# Fitting an antibody Fv to a Ferrovum nuclease

An arginine on one of the target's helices was the landmark of this site, met by glutamates from both antibody chains. The target was a putative pre-16S rRNA nuclease from an unclassified Ferrovum. All structures and binding effects here are model predictions, so experiments might tell a different story.

Target sequence: MPEGTLLAFDYGLRFTGIAIGELALRTARPLETIETKNYSECLNLANMIVREWDPVLLVVGLPLDKEGNEQPLTEACRQFARDLESLTSIKSVLIDERYTSLEADLRMKERGLKVKDRMLTQHAEAAAIILQSYMESDVHE

Starting Fv: VH: EVQLQQSGAELVRAGSSVKMSCKASGYTKTSLEFNWVKQRPGQGLEWIGYISTRKGRAKYNEKFKGKTTLTVDKSSSTAYMQLRSLTSEDSAVYFCARPLDEFDGLALAYWGQGTTLTVSS VL: DISMTQGTSSLSARLGDRVTISCRASQDIKDFLNWYQQKPDGTVSLLIYYASSLHSGVPSRFSGSGSGTDYSLTISTLEQEDIATYFCQQYFKMPETFGGGTKLEIK

Modelled complex:
């Protein structure tokens, strides 16, 4: 049974990117992108994916501008994290996306994604960057 | 179509343990989730917990965590529930139930016939 | 835990009547609510999921409505086979919890 499986979410109103990682390996990879018409459908599908992988922690990206001010999606992401924690009983943490490493993003793109494939997978790649940033930071437990 | 067949009625003495089963058949996903629900005579339904064949890890309603153990055998698509330290409060019908697919969310679309447990003193 | 209250434990109606069964949650459950039917022989079936979505094969006389904390199951035209006990269930927060049930009988 794997230990330290993490799932990360790049929540959006239409598309939500999902990534998976293993804490012991400190590596993240894109898992999938879900397309949903509304918030509740997104929570339903996210909950089913969480139950499938049984992670020990959920990581949700928190969009802020450079000055730390809220953006239109900021509160929606907070609400998504709280509700997903309620549905799954798995702790969720928010990761400030302002401090995501640009080098981590470039390495993800260089791992073989072509321009057309990036259009199909970009949300899951964003979630992978969020998760990689979390696993490389000193704030995780 | 998916069917859930539960083991037969049990009559057991207080203080002992019992283990009941729920076997899934029909076309299903490769990963199976089994939920368990208790119903005492003339009363409502109470969710006990679930277990999935993917990792074999159970999640419990806290009320039942010390009372129950959920296990699963992936190769036979069979889930098991063990109840220990039985008292008259454990006399009930126990259902297993499973969700359908992504579009039904986690709604319990398939229900077994129930296993009646009677605990005698 | 989120408690689910069905205000009526027993309800009698005539064939052909419109019947409404209520369910109230102790907090907002964001439409994560299901309705189940338990026949007198003990058989349990899913009727409605996600507050208002009709499960495949369930007659169209059944419908669900509501939001937030207040939800309802409606049978537009009561039939003999609808003699059963009806349970709501929330699954927004673990542990998932059921209402106490409403037993429906025909006068």

H: and L: mark the binder's heavy and light chains, and unprefixed residues belong to the target. Numbering is sequential along each chain.

That arginine, R51, formed salt bridges with H:E33 and L:E96 and lay against H:Y50 and H:L106. CDR-H2 covered E52, W53 and D54, while the light chain covered L43, L87 and their neighbors. Each variant was built from the working design, meaning the best so far, and compared with it.

## CDR-H2 and the light-chain patch

The first variant combined H:R57Y, L:K30R and L:F92L, and its predicted effect on affinity was severely detrimental. H:R57 had paired with D54, a salt bridge that tyrosine cannot make. L:K30 had paired with D83, and L:F92 had rested against D83 and S86 while its backbone hydrogen-bonded to S86 and L87. No reliable complex emerged, and no single mutation could be blamed.

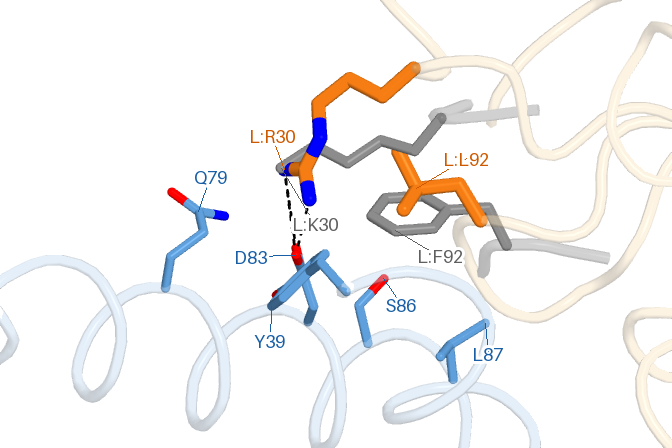
L:F92L and L:K30R near Q79, D83, S86 and L87, with old side chains gray, new ones orange and target residues blue. Here and below, any dashes link polar atoms that lie close in one sampled model; the text follows the consensus of the predictions, so the two can differ.

The H:R54L and H:G56T variant was expected to associate far less readily than the working design. H:R54 had touched W53 and held E52 through a salt bridge and a hydrogen bond to its backbone, whereas H:G56 had no consistent contact. The new binding geometry was uncertain, but losing the charge or the glycine's flexibility could have been responsible.

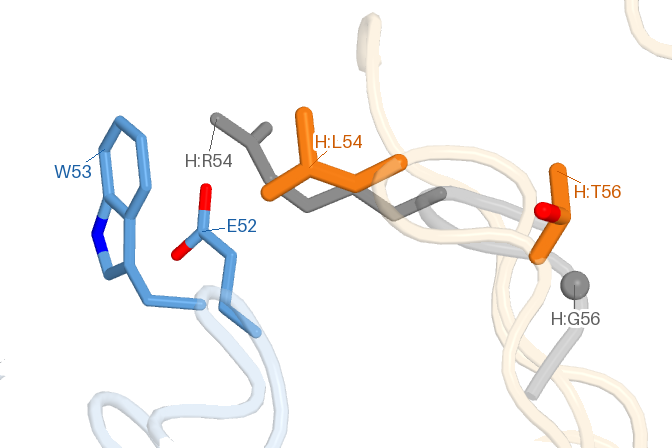
H:R54L and H:G56T beside E52 and W53.

H:Y50H with L:F92S was computed to be strongly unfavorable for binding. The ring against R51 became smaller, and the ring against D83 and S86 disappeared. Lost packing was a plausible cause, though the Fv could not be placed well enough to check.

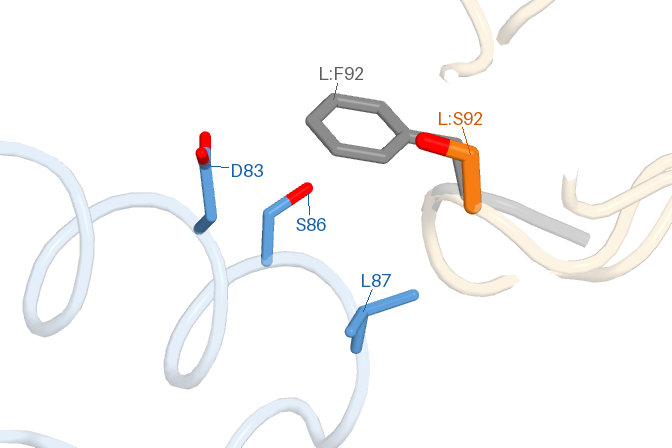
L:F92S beside D83, S86 and L87.

## CDR-H3 near M48

What H:D101M and H:E102Y produced was essentially unaltered predicted binding. Both acidic residues had only grazed M48. The methionine did likewise, while the tyrosine settled against it. That added contact brought no evident benefit, and the starting Fv remained the working design.

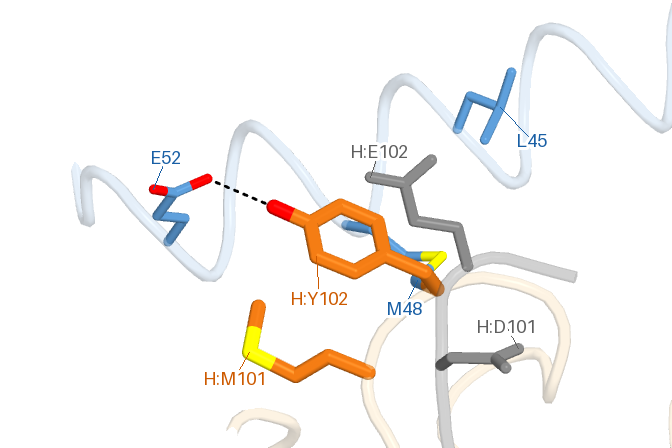
H:D101M and H:E102Y near L45, M48 and E52.

## Around L87

The predicted effect of L:M94L on affinity was beneficial, and it joined the working design. Methionine had leaned on T88 and S89, whereas leucine only brushed these, R51, S86 and L87. H:K55 also lost its hydrogen bond to the W53 backbone, and L:F92 its packing against D83. The contacts did not explain the gain, although a less flexible side chain may cost less to immobilize.

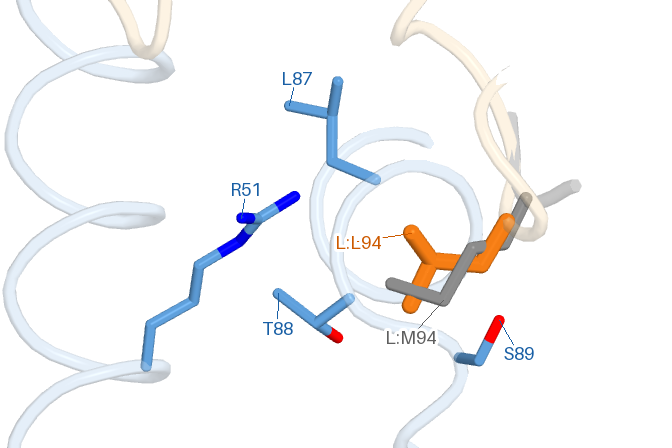
L:M94L among R51, L87, T88 and S89.

With L:F32H, the modelled Fv associated far less readily. Phenylalanine had covered L43 and L87, and the histidine variant had no dependable bound structure. These leucines probably needed a nonpolar partner, since burying histidine sacrifices hydrogen bonds to water that their side chains cannot replace.

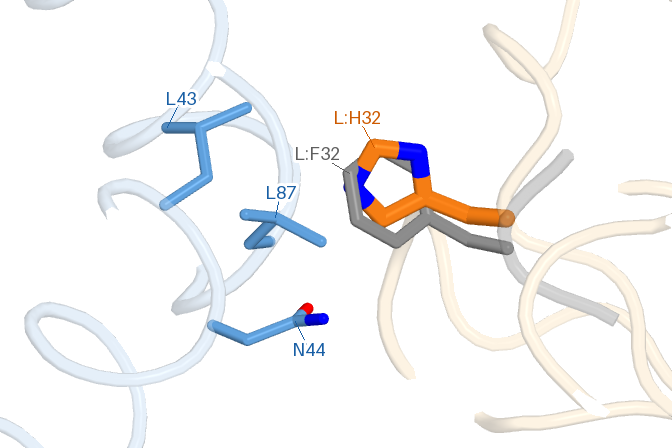
L:F32H facing L43, N44 and L87.

Pairing H:K55R with L:F32H was also predicted to be very unfavorable. H:K55 had hydrogen-bonded to T5 and lain against W53, but the arginine's contacts could not be established. L:F32H alone had sufficed for a large loss, so this said little about H:K55R.

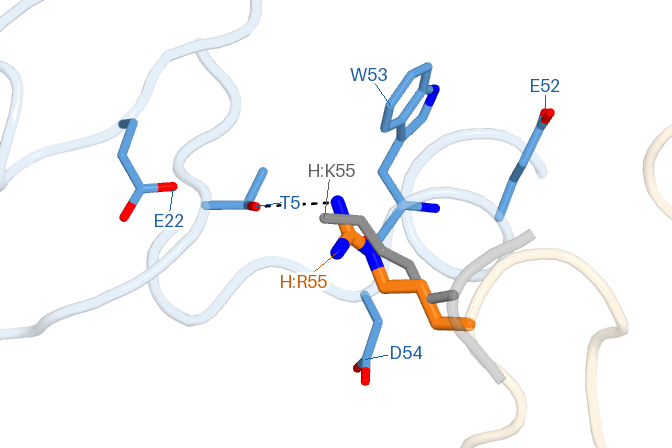
H:K55R near T5, E22, W53 and D54.

## The R51 helix and its flanks

H:F103R and H:L106I together produced tighter predicted binding, and both were kept. At H:103, packing against L45 gave way to a salt bridge with E41. At H:106, isoleucine retained leucine's contact with R51 but not with N47. The new charge pair was an attractive explanation, but neither mutation was tested alone.

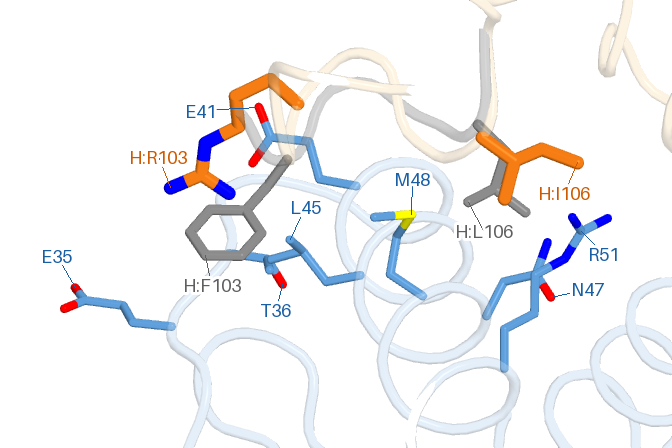
H:F103R and H:L106I along E41, L45, N47 and R51.

The computed effect of H:Y50N on affinity was severely detrimental. Tyrosine had lain against R51, and with asparagine no convincing complex formed. An aromatic ring offers arginine a broad, electron-rich face, which a small amide probably could not replace. The earlier loss with H:Y50H fitted that reading, despite its accompanying mutation.

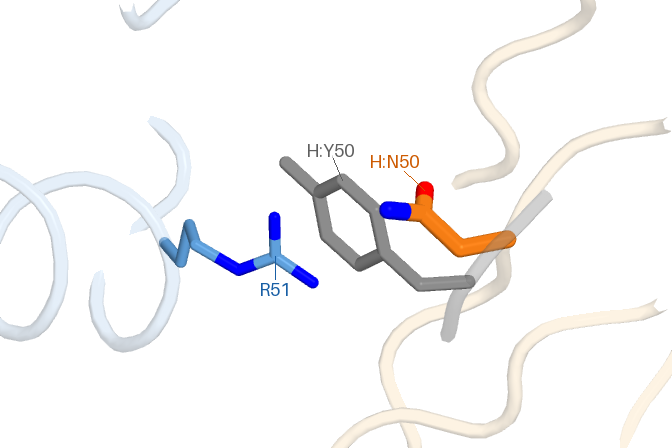
H:Y50N next to R51.

The variant with H:K55R alone was expected to associate about as readily as the working design, and was not kept. Arginine preserved the T5 hydrogen bond and W53 contact, traded packing against D54 for T5, and reached E22 for a salt bridge. H:N35 also gained a hydrogen bond to R51. The cost of stripping water from these polar groups may have offset the new bonds.

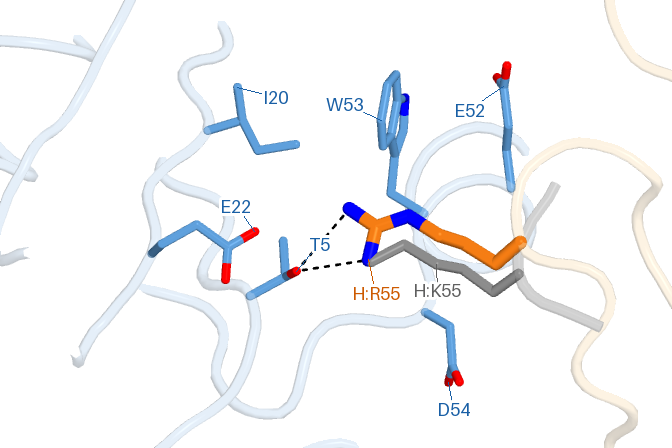
H:K55R with T5, E22, W53 and D54.

## The light-chain aromatics

The combination of H:R54H, L:F32Y and L:L94F was modelled as strongly unfavorable for binding. It removed the arginine paired with E52, added a hydroxyl to the ring covering L43 and L87, and enlarged a residue that had only skimmed the target. Any of these could have hurt, and there was no trustworthy structure to distinguish them.

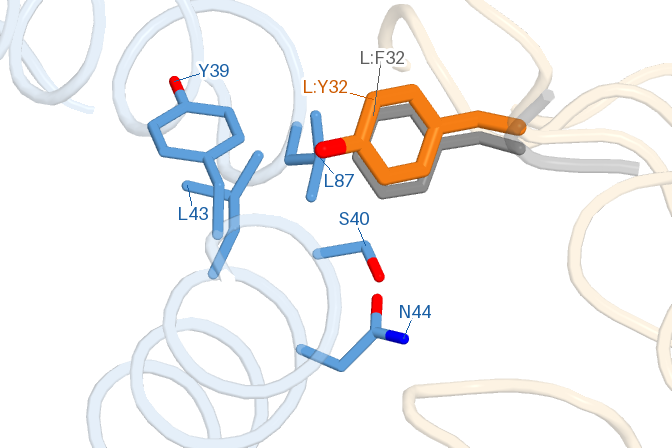
L:F32Y near S40, L43, N44 and L87.

What L:F32V and L:F92L produced was much weaker predicted binding. The rings had contacted L43, L87 and S86, and their replacements could not be positioned reliably. Both new residues were still hydrophobic, suggesting that size or shape mattered at one or both positions.

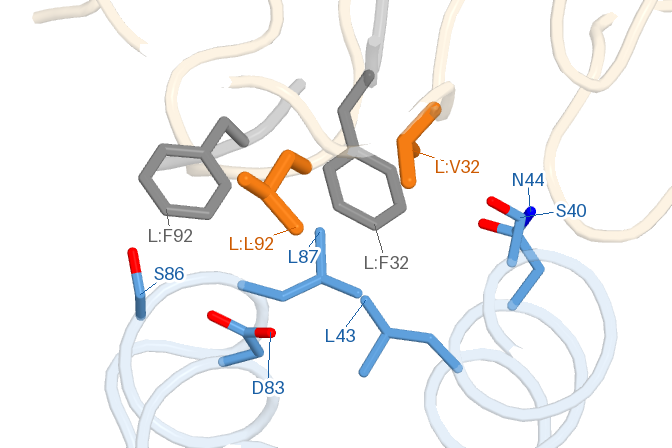
L:F32V and L:F92L around L43, S86 and L87.

## The heavy-chain loops from N44 to D54

The expected effect of H:D104S, H:I106P and L:K93Q on affinity was beneficial, and all three were carried forward. Proline kept isoleucine's contact with R51 and added M48. Serine brushed N44 where aspartate had made no lasting contact, and L:93 still only grazed S86.

Elsewhere, H:N35 hydrogen-bonded to R51, H:E102 settled against M48, and H:R103 bonded to the E35 backbone. Proline may have stiffened the loop in a useful shape, though the credit belonged to the set.

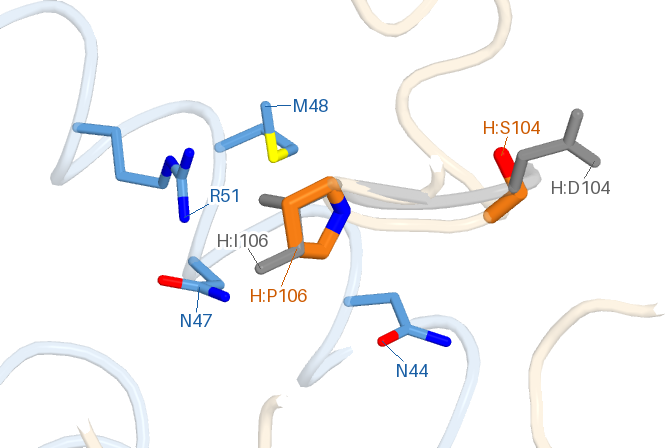
H:I106P and H:D104S beside N44, M48 and R51.

The variant carrying H:K55R, H:P99L and H:G105S was predicted to associate far less readily. Arginine kept the T5 hydrogen bond, bonded to the W53 backbone and shifted its packing from W53 to D54. Leucine only grazed M48, where H:P99 had sat snugly, while serine, like glycine, skimmed N44 and M48.

H:S31 lost its hold on E52 and H:N35 its bond to R51, while H:R103 reached E32 and I49 and H:R57 leaned on D54. With H:K55R previously neutral, this suggested that replacing the proline, the glycine or both had reshaped CDR-H3.

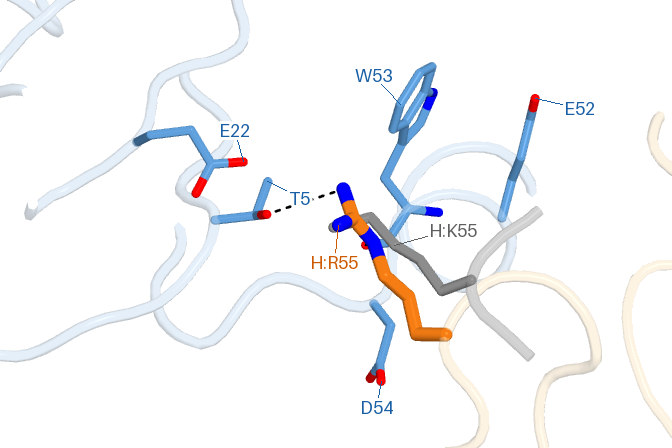
H:K55R among T5, E52, W53 and D54.

Tried alone on this working design, H:K55R was again computed to be neutral and was left out. It retained lysine's contacts with T5 and W53, adding the E22 salt bridge and a bond to the W53 backbone. H:S52 engaged E52 as H:S31 let go, and H:E33 met M48, so gains and losses may have balanced.

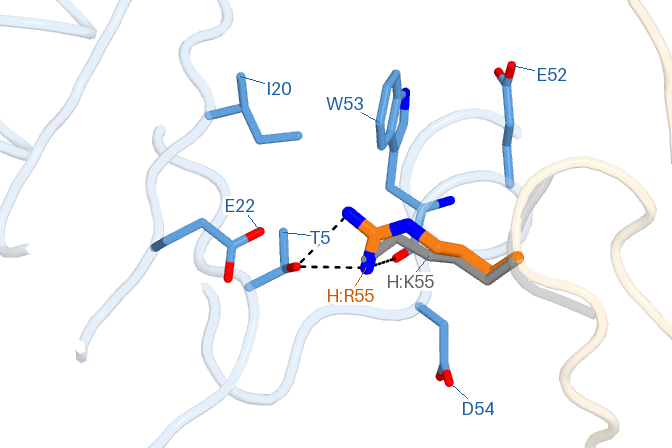
H:K55R beside T5, I20, E22 and W53.

H:S52N left predicted binding about the same and was not adopted. Serine had lightly touched R51 and E52, and the longer asparagine rested against E52. Closer contact there apparently added little.

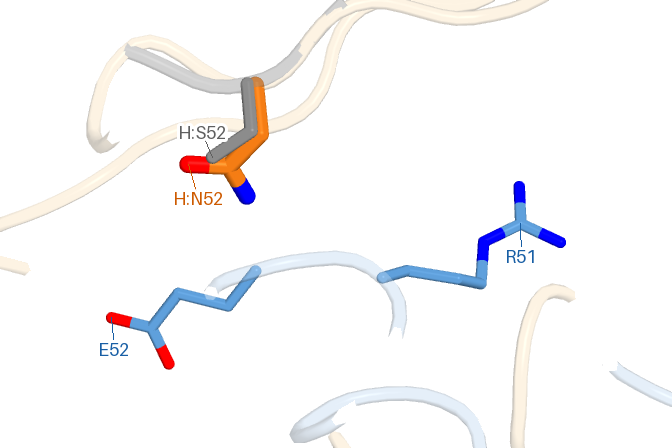
H:S52N near R51 and E52.

## The whole interface

The best design carried H:F103R, H:D104S, H:L106P (by way of isoleucine), L:M94L and L:K93Q. It was predicted to bind far better than the starting Fv, with a confidently modelled interface.

Final Fv: VH: EVQLQQSGAELVRAGSSVKMSCKASGYTKTSLEFNWVKQRPGQGLEWIGYISTRKGRAKYNEKFKGKTTLTVDKSSSTAYMQLRSLTSEDSAVYFCARPLDERSGPALAYWGQGTTLTVSS VL: DISMTQGTSSLSARLGDRVTISCRASQDIKDFLNWYQQKPDGTVSLLIYYASSLHSGVPSRFSGSGSGTDYSLTISTLEQEDIATYFCQQYFQLPETFGGGTKLEIK

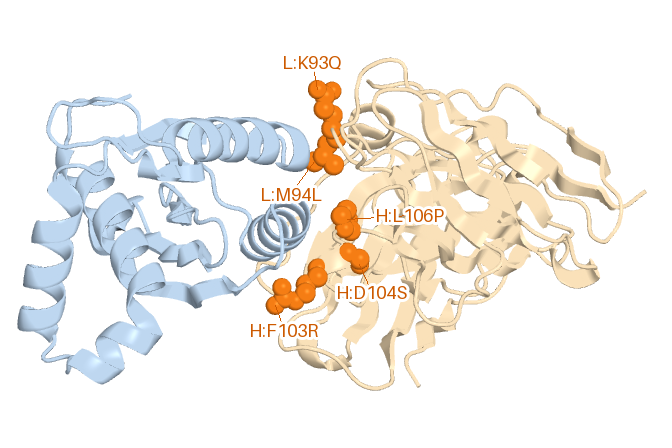
The final complex, with the target pale blue, the binder pale orange and side chains that differ from the start as orange spheres.

The predictions favored surrounding R51 with acids at H:33 and L:96 and a tyrosine at H:50, and covering L43 and L87 with phenylalanine at L:32. Single mutations supported both rings, whereas the acids were never varied. Keeping L:F92, and basic side chains at H:54, H:57 and L:30 opposite E52, D54 and D83, had support only from contacts and combined mutations.

In the third CDRs, the predictions favored leucine at L:94 and, as parts of combinations, arginine at H:103 near E41 and proline at H:106 against M48 and R51. Extra contacts from H:52, H:55 or H:102 brought no expected gain. The changes to avoid were making the interface rings at H:50 and L:32 smaller or more polar and, less certainly, shrinking L:F92, removing the CDR-H2 arginines, or disturbing H:P99 and H:G105.